# Antibody Fv variants against the copper chaperone CopZ

The starting design is an antibody Fv that sits against the copper chaperone CopZ by way of its heavy-chain loops CDR-H1 and CDR-H3. Structures and outcomes are computed rather than measured, with each effect judged by comparing predicted interfaces.

Target sequence: MQNVTLNVQGMSCGHCVNAVEKNVGALTGVEQVKVNLAEGLVDVAFDDAQVSLDQIKETIDDQGYEVK

Starting design: VH: EVQLVESGGGLVQPGGSLRLSCAASGFEFSLRLMNWVRQAPGKGLEWVGEINKRGEGVTTHYAESVKGRFTISRDDSKNSLYLQMNSLKTEDTAVYYCARQMKVNNGHGKIGKVFDPWGQGTTVTVSS VL: DIVMTQTPLSLSVTPGQPASISCKSSQSVVDDKGNTYLNWVLQKPGQSPQRLIYEVSTRHSGVPDRFSGSGSGTDFTLKISRVEAEDVGVYYCMQLYTRPTFGQGTKLEIK

Co-folded model of the target and the binder:
Amino acid sequence: MQNVTLNVQGMSCGHCVNAVEKNVGALTGVEQVKVNLAEGLVDVAFDDAQVSLDQIKETIDDQGYEVK
Amino acid sequence: EVQLVESGGGLVQPGGSLRLSCAASGFEFSLRLMNWVRQAPGKGLEWVGEINKRGEGVTTHYAESVKGRFTISRDDSKNSLYLQMNSLKTEDTAVYYCARQMKVNNGHGKIGKVFDPWGQGTTVTVSS
Amino acid sequence: DIVMTQTPLSLSVTPGQPASISCKSSQSVVDDKGNTYLNWVLQKPGQSPQRLIYEVSTRHSGVPDRFSGSGSGTDFTLKISRVEAEDVGVYYCMQLYTRPTFGQGTKLEIK
Repeated sequence: MQNVTLNVQGMSCGHCVNAVEKNVGALTGVEQVKVNLAEGLVDVAFDDAQVSLDQIKETIDDQGYEVK
Repeated sequence: EVQLVESGGGLVQPGGSLRLSCAASGFEFSLRLMNWVRQAPGKGLEWVGEINKRGEGVTTHYAESVKGRFTISRDDSKNSLYLQMNSLKTEDTAVYYCARQMKVNNGHGKIGKVFDPWGQGTTVTVSS
Repeated sequence: DIVMTQTPLSLSVTPGQPASISCKSSQSVVDDKGNTYLNWVLQKPGQSPQRLIYEVSTRHSGVPDRFSGSGSGTDFTLKISRVEAEDVGVYYCMQLYTRPTFGQGTKLEIK
């Protein structure tokens, strides 16, 4: 079980939270995802035997937000 | 800050070879599709080719005008993109730019694609 | 390849007056989800290109609201409501739906 906080740019609107939480949360092995829109942060709890951090970052990038 | 810096341009005779470099900083280079774009003196922008991110099999695509002569590669450990140019012709004379390709959410349910940033460019002159 | 055709290729505009640039693509640049991969790029004199507008009409951060983009399908327009001296340069439309292609460019000058 891994817990990470990602710095994510470009999340400026209300439905950004849903887009990130839905798509990252749908990855097998992700147990929790929480977007802090005001801070531009995404907290993810995941099983690194099932999903990699790179896959999580790519999922966020596919929504059009930049992981730093 | 996000930066791309090209280097390796110069004067070369027709039939010669030259290798350009693009040094990247300030972003996750390995996650990005990268492009080369050129601009002949007094002319418009022309796409040269692309290299996909490592996680998608590192595929390349080229404009027909350079296919078979130019090769794009990348070294993610050095945050560097390369353009190997062989069998150069006078029509290859141009400023060469590297550009990062990004998906960008517009905040209204649409996703766009952009080149951002562009490098400053490096000049290649092919002349006898 | 998708051919991008810009008109006019050159504009000379009195400061404070509007400018309009047309861009037509030879094929649709819209995907199955309704995303339109049409961009405008500005190259100021002596500088590298910089992004201006993406997804037809969305301005990049820091781009003044006097710049607006519109259009759909294959027909697109960039408008500058009041041209200023800093707006001089060459404007390119480009598409990123398929292999990237650019219009010929429109040179904007102040007269």

Numbering is sequential along each chain and follows no antibody scheme. CDR-H1 lies against a largely acidic CopZ helix. Heavy Glu28 forms a salt bridge with target Lys57, heavy Leu31 rests on the same lysine, and heavy Arg32 pairs with target Asp61.

CDR-H3 covers the end of that helix and the following loop. Heavy Lys103 pairs with target Asp62, and heavy Ile111 touches target Gln63. Target Glu66 meets heavy Arg100 in a salt bridge and lies against heavy Met102. Heavy Asn105 hydrogen-bonds to target Tyr65 and the backbone of Gln63 and Gly64.

## Trial 1: heavy L31N and N105L

L31N puts a polar amide where leucine touches target Lys57, while N105L removes the amide at target Gln63, Gly64 and Tyr65. The pair is predicted to be very harmful, and the start remains the running best. No reliable pose emerges. Lost packing, lost hydrogen bonds or both could be responsible.

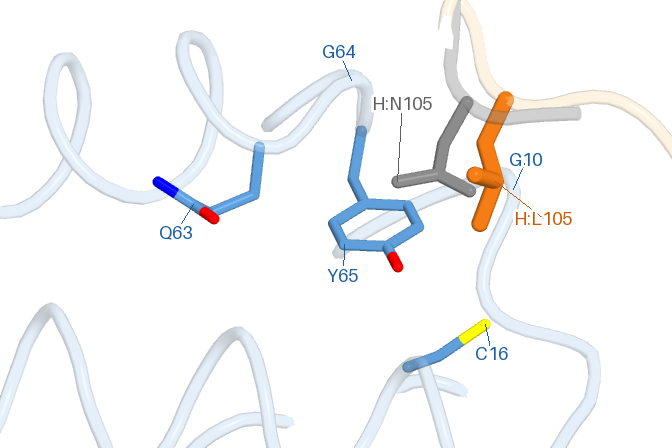
Heavy N105L near target Gln63, Gly64 and Tyr65, with the old side chain gray, the new one orange and target residues blue. Only one of the repeated predictions is pictured each time, with dashes for its possible hydrogen bonds; the description keeps to bonds found in a majority of the models.

## Trial 2: heavy N105L and G107E

N105L again replaces the hydrogen-bonding asparagine, and G107E adds an acid where glycine grazes target Cys13 and His15. The variant greatly underperforms the start in silico and is dropped. Its placement is uncertain, though leucine's inability to make side-chain hydrogen bonds is a plausible cause shared with the previous trial.

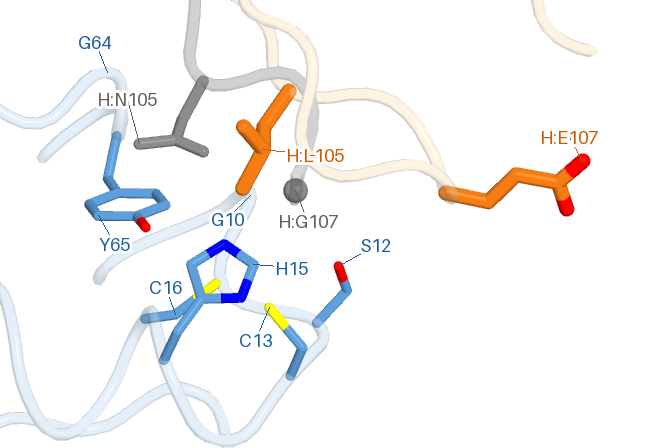
Heavy N105L and G107E with target Cys13, His15, Gly64 and Tyr65.

## Trial 3: heavy R32K and G55R

R32K keeps a positive charge opposite target Asp61. G55R adds one in CDR-H2, where glycine has no lasting contact. Together the replacements are predicted to be very helpful, and both enter the running best.

Heavy Lys32 preserves the salt bridge. Heavy Arg55 lies along target Asp54, Gln55 and Glu58, forming a salt bridge with the last. This added hold on the acidic helix probably explains the gain, although the trial does not separate the replacements.

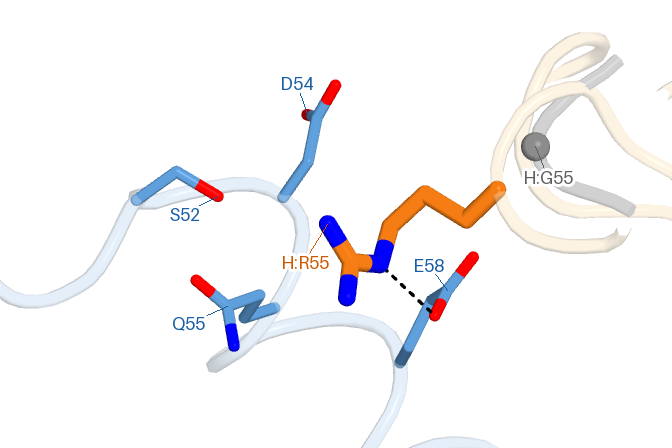
Heavy G55R with target Asp54, Gln55 and Glu58.

## Trial 4: heavy R55Y and I111H

Tyrosine replaces the arginine paired with target Glu58, and histidine replaces the isoleucine on target Gln63. In silico, this combination underperforms the running best and is set aside.

Heavy Tyr55 touches target Gln55 and has a backbone hydrogen bond to Glu58, while heavy His111 still meets target Gln63. Heavy Arg54 gains salt bridges to target Glu58 and Asp62, but heavy Glu28, Lys53 and Met102 lose contacts. The rearrangement apparently costs more than it returns.

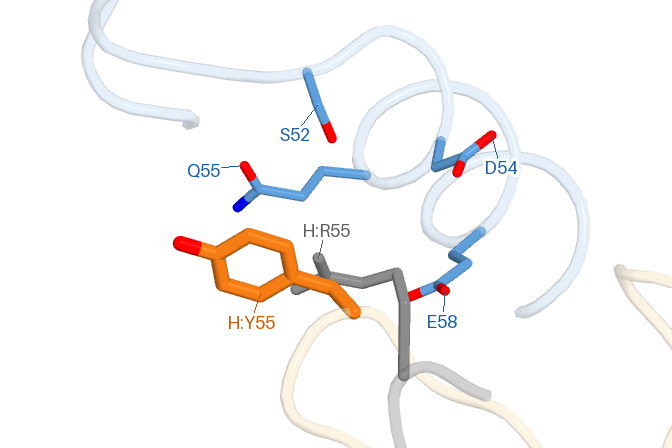
Heavy R55Y beside target Gln55 and Glu58.

## Trial 5: heavy N106S and H108G

Both replacements shrink CDR-H3 residues that have no persistent contact with CopZ. They are predicted to be harmful together and are not kept. Neither new residue engages the target, so the contacts do not explain the result.

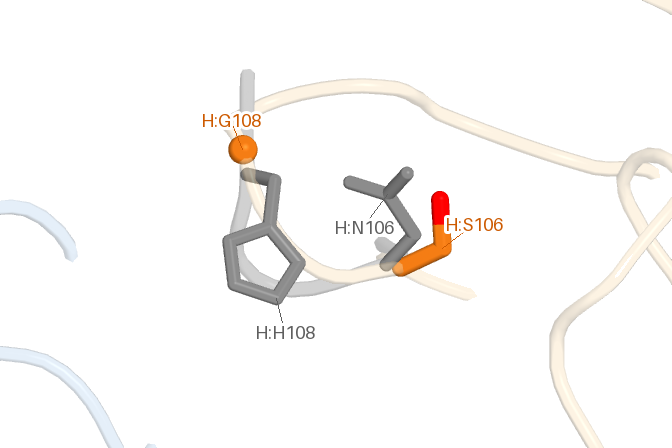
Heavy N106S and H108G, with no target residue near enough to draw.

## Trial 6: heavy L31E and N105W

L31E makes an acid of the leucine now touching target Lys57 and Glu58. N105W substitutes a bulky ring for the amide bonded to target Gln63 and Tyr65. The variant underperforms by a wide margin in silico, leaving the running best unchanged. It has no dependable pose. Repulsion from target Glu58 and crowding at the target loop are both possible reasons.

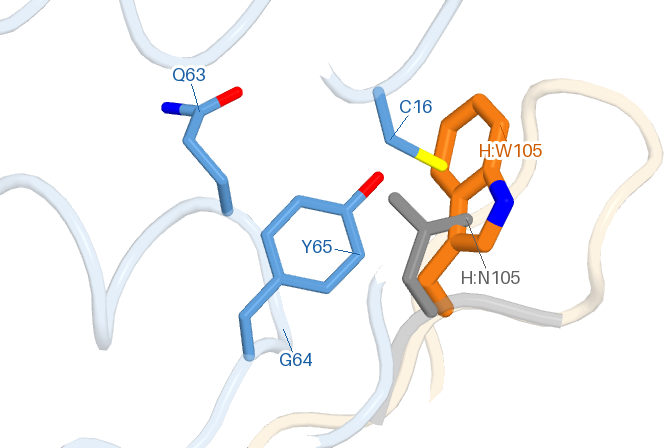
Heavy N105W, laid onto the earlier design's pose, with target Gln63, Gly64 and Tyr65.

## Trial 7: heavy S30K

Lysine replaces a CDR-H1 serine that makes no regular target contact. This variant outperforms the running best in silico and takes its place. Heavy Lys30 forms a salt bridge with target Asp54, so the likely benefit is a long, positive side chain reaching an acid that serine cannot.

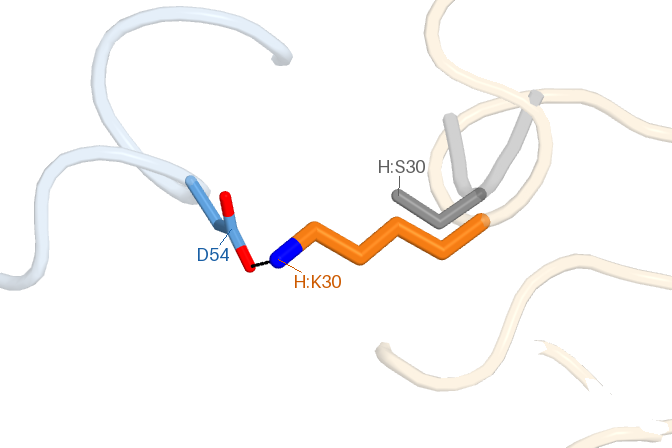
Heavy S30K with target Asp54.

## Trial 8: heavy L31F and K113R

L31F enlarges the leucine now lying across target Asp54, Lys57 and Glu58. K113R changes a CDR-H3 residue with no stable target partner. The predicted effect is harmful, and neither is retained.

Heavy Phe31 touches the same residues, and heavy Arg113 remains unengaged. Heavy Lys53 gains a salt bridge to target Glu58, while heavy Met102 leaves target Glu66. The ring may shift the fit, but either replacement could be at fault.

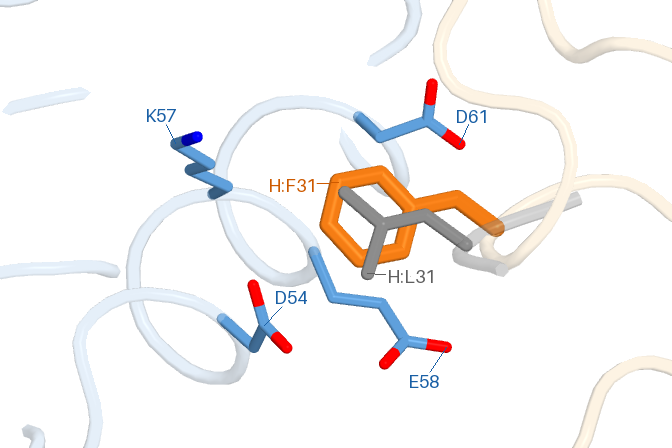
Heavy L31F among target Asp54, Lys57, Glu58 and Asp61.

## Trial 9: heavy K30I

Isoleucine replaces the lysine paired with target Asp54. The variant underperforms in silico, so lysine stays. Heavy Ile30 only brushes that aspartate. Target Glu58 gains a salt bridge with heavy Lys53, but loses contact with heavy Leu31 and has the like-charged heavy Glu56 nearby. As with serine, the missing charge at position 30 is the simplest explanation.

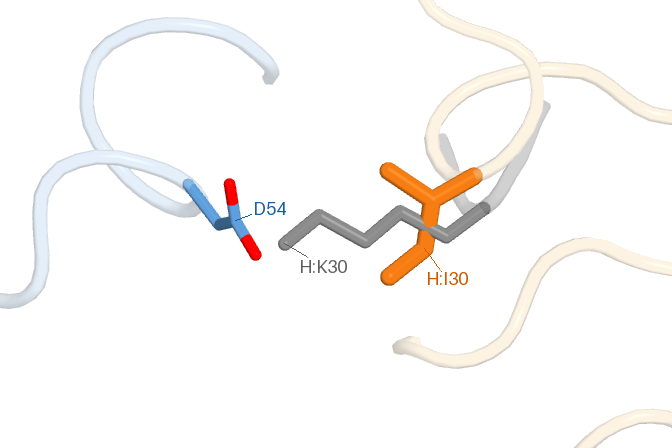
Heavy K30I with target Asp54.

## Trial 10: heavy E28Y and K103S

These replacements neutralize the glutamate paired with target Lys57 and the lysine paired with target Asp62. The combination is predicted to be severely harmful and is discarded. The Fv cannot be placed with confidence, which suggests that at least one of these salt bridges helps anchor it.

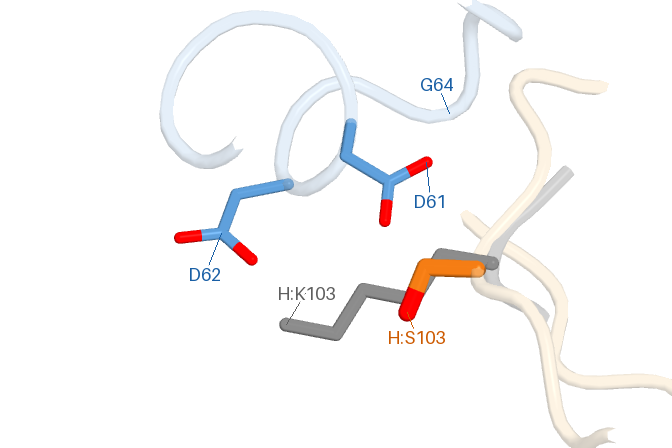
Heavy K103S, laid onto the earlier design's pose, with target Asp61, Asp62 and Gly64.

## Trial 11: heavy L31Q and G107A

Glutamine replaces the leucine on target Asp54, Lys57 and Glu58, and alanine replaces the glycine skimming target Cys13. The pair underperforms sharply in silico, and the running best stands.

Heavy Gln31 hydrogen-bonds to target Glu58 but leaves Lys57, and heavy Ala107 has no lasting contact. Heavy Arg54 pairs with target Glu58 and Asp62, whereas heavy Lys32 loses target Asp61 and heavy Lys53 loses target Glu58. The new polar contacts seem a poor trade for the earlier seating of CDR-H1.

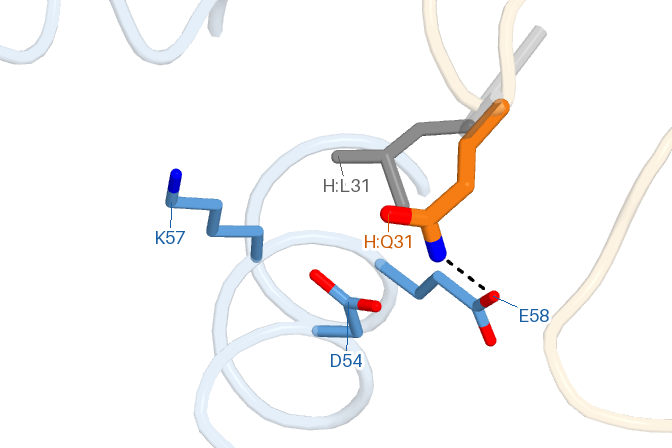
Heavy L31Q with target Asp54, Lys57 and Glu58.

## Trial 12: heavy V58Y and N105D

V58Y alters a CDR-H2 valine with no sustained target contact. N105D puts a similarly shaped acid in place of the asparagine at target Gln63, Gly64 and Tyr65. The pair is predicted to be helpful and joins the running best.

Heavy Asp105 gives up the bond to target Gln63, keeps those to Gly64 and Tyr65, and adds packing and a hydrogen bond with His15. Heavy Lys53 gains a salt bridge to target Glu58, and heavy Arg55 a hydrogen bond to target Ser52. Since heavy Tyr58 remains unengaged, aspartate is the likelier contributor, though neither replacement is tested alone.

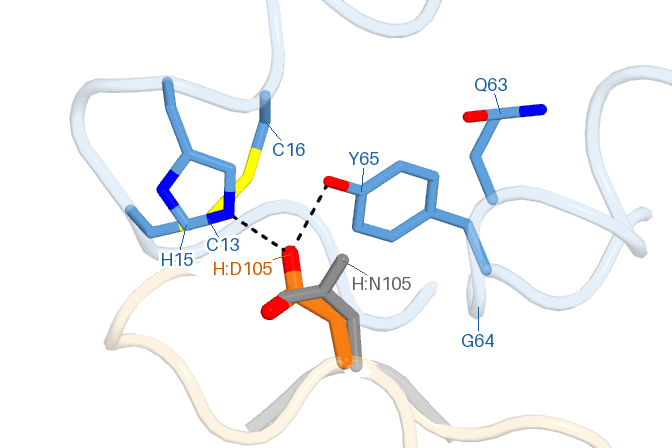
Heavy N105D with target His15, Gln63, Gly64 and Tyr65.

## Trial 13: heavy L31G and D105F

L31G removes the side chain resting on the target helix, and D105F puts a nonpolar ring where aspartate bonds to target His15 and Tyr65. Predicted to be highly harmful, the pair is not carried forward. No convincing pose results, perhaps because both loops lose a foothold.

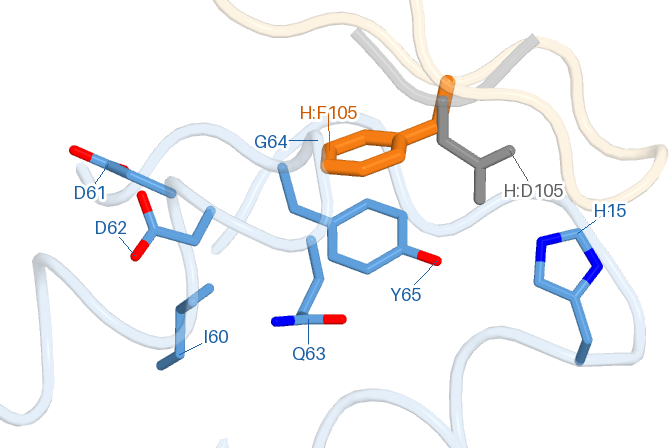
Heavy D105F, laid onto the earlier design's pose, with target His15, Gly64 and Tyr65.

## Trial 14: heavy D105M

Methionine replaces the aspartate at target His15, Gly64 and Tyr65. The variant underperforms heavily in silico, and aspartate is kept. This replacement alone leaves the pose unresolved, suggesting that the site needs a compact polar group. That reading also fits the variants carrying leucine, tryptophan or phenylalanine here.

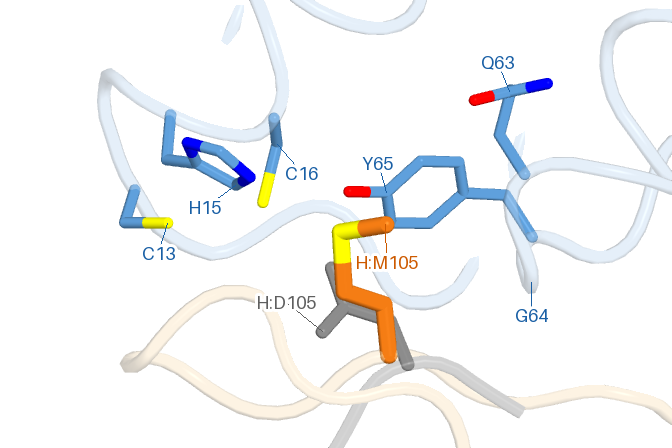
Heavy D105M with target His15, Gly64 and Tyr65.

## Trial 15: heavy R55K

R55K conserves the charge of the arginine that contacts target Ser52, Gln55 and Glu58. The replacement is predicted to be harmful, so arginine remains. Heavy Lys55 only leans on target Glu58, without the salt bridge or hydrogen bond. Arginine's longer reach and broad guanidinium group probably matter beyond its charge.

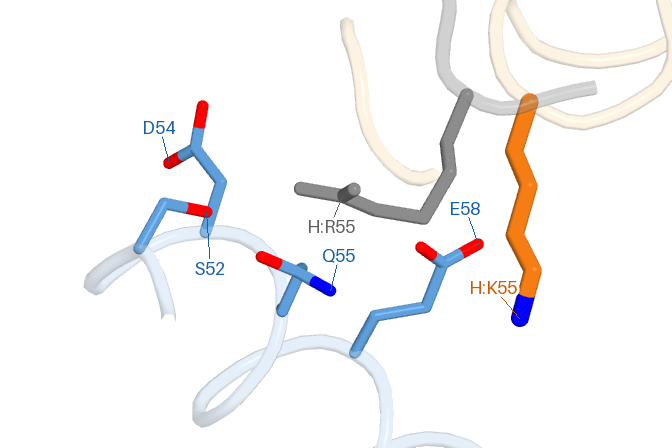
Heavy R55K with target Ser52, Gln55 and Glu58.

## Trial 16: heavy K32F and R55T

Phenylalanine and threonine replace the positive partners of target Asp61 and Glu58, respectively. In silico the variant greatly underperforms the running best and is rejected. Its position on CopZ is unclear, plausibly because less positive charge faces the acidic helix.

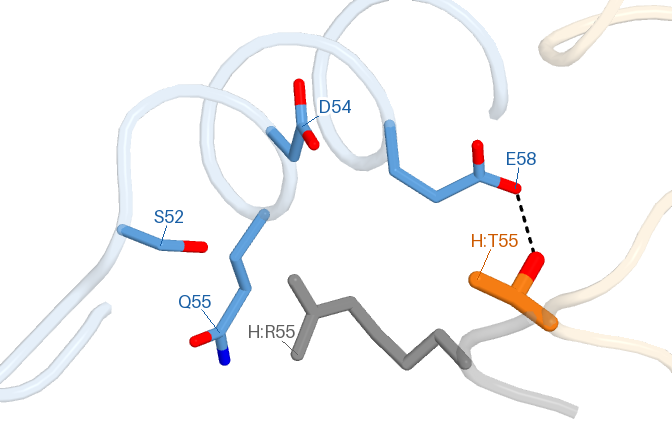
Heavy R55T with target Ser52, Asp54, Gln55 and Glu58.

## The design with heavy S30K, R32K, G55R, V58Y and N105D

The overall best is the variant from trial 12. It far outperforms the start in silico and has a confidently predicted interface. Its light chain is unchanged.

Final design: VH: EVQLVESGGGLVQPGGSLRLSCAASGFEFKLKLMNWVRQAPGKGLEWVGEINKRREGYTTHYAESVKGRFTISRDDSKNSLYLQMNSLKTEDTAVYYCARQMKVDNGHGKIGKVFDPWGQGTTVTVSS VL: DIVMTQTPLSLSVTPGQPASISCKSSQSVVDDKGNTYLNWVLQKPGQSPQRLIYEVSTRHSGVPDRFSGSGSGTDFTLKISRVEAEDVGVYYCMQLYTRPTFGQGTKLEIK

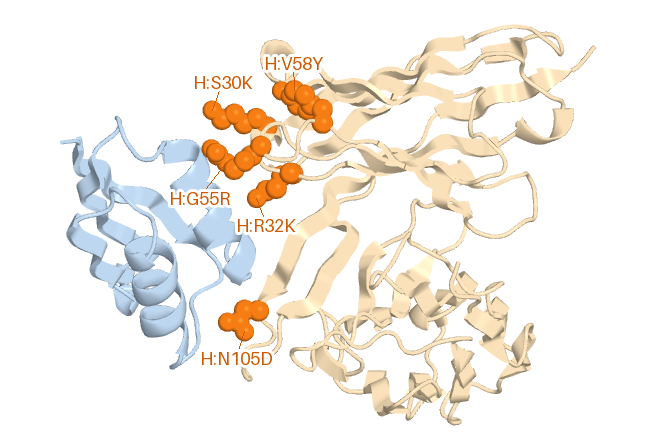
The whole final complex, with CopZ pale blue, the Fv pale orange and side chains that differ from the start as orange spheres.

## What CopZ wants from a binder

The predictions favor positive heavy-chain residues facing the target's acids: Lys30 for Asp54, Lys32 for Asp61, Lys53 and Arg55 for Glu58, Lys103 for Asp62 and Arg100 for Glu66. Single replacements support lysine at heavy 30 and arginine over lysine at heavy 55, while the rest depend on contacts or paired replacements. Target Lys57 is met by acidic heavy Glu28 and medium-sized, nonpolar heavy Leu31, with heavy Met102 and Ile111 adding packing farther along.

At heavy 105, the predictions favor a short hydrogen-bonding side chain, either aspartate, as in the best design, or asparagine. They argue against hydrophobic residues there and against neutralizing the salt-bridging positions. They also discourage replacing heavy Leu31, although every such trial includes a second replacement.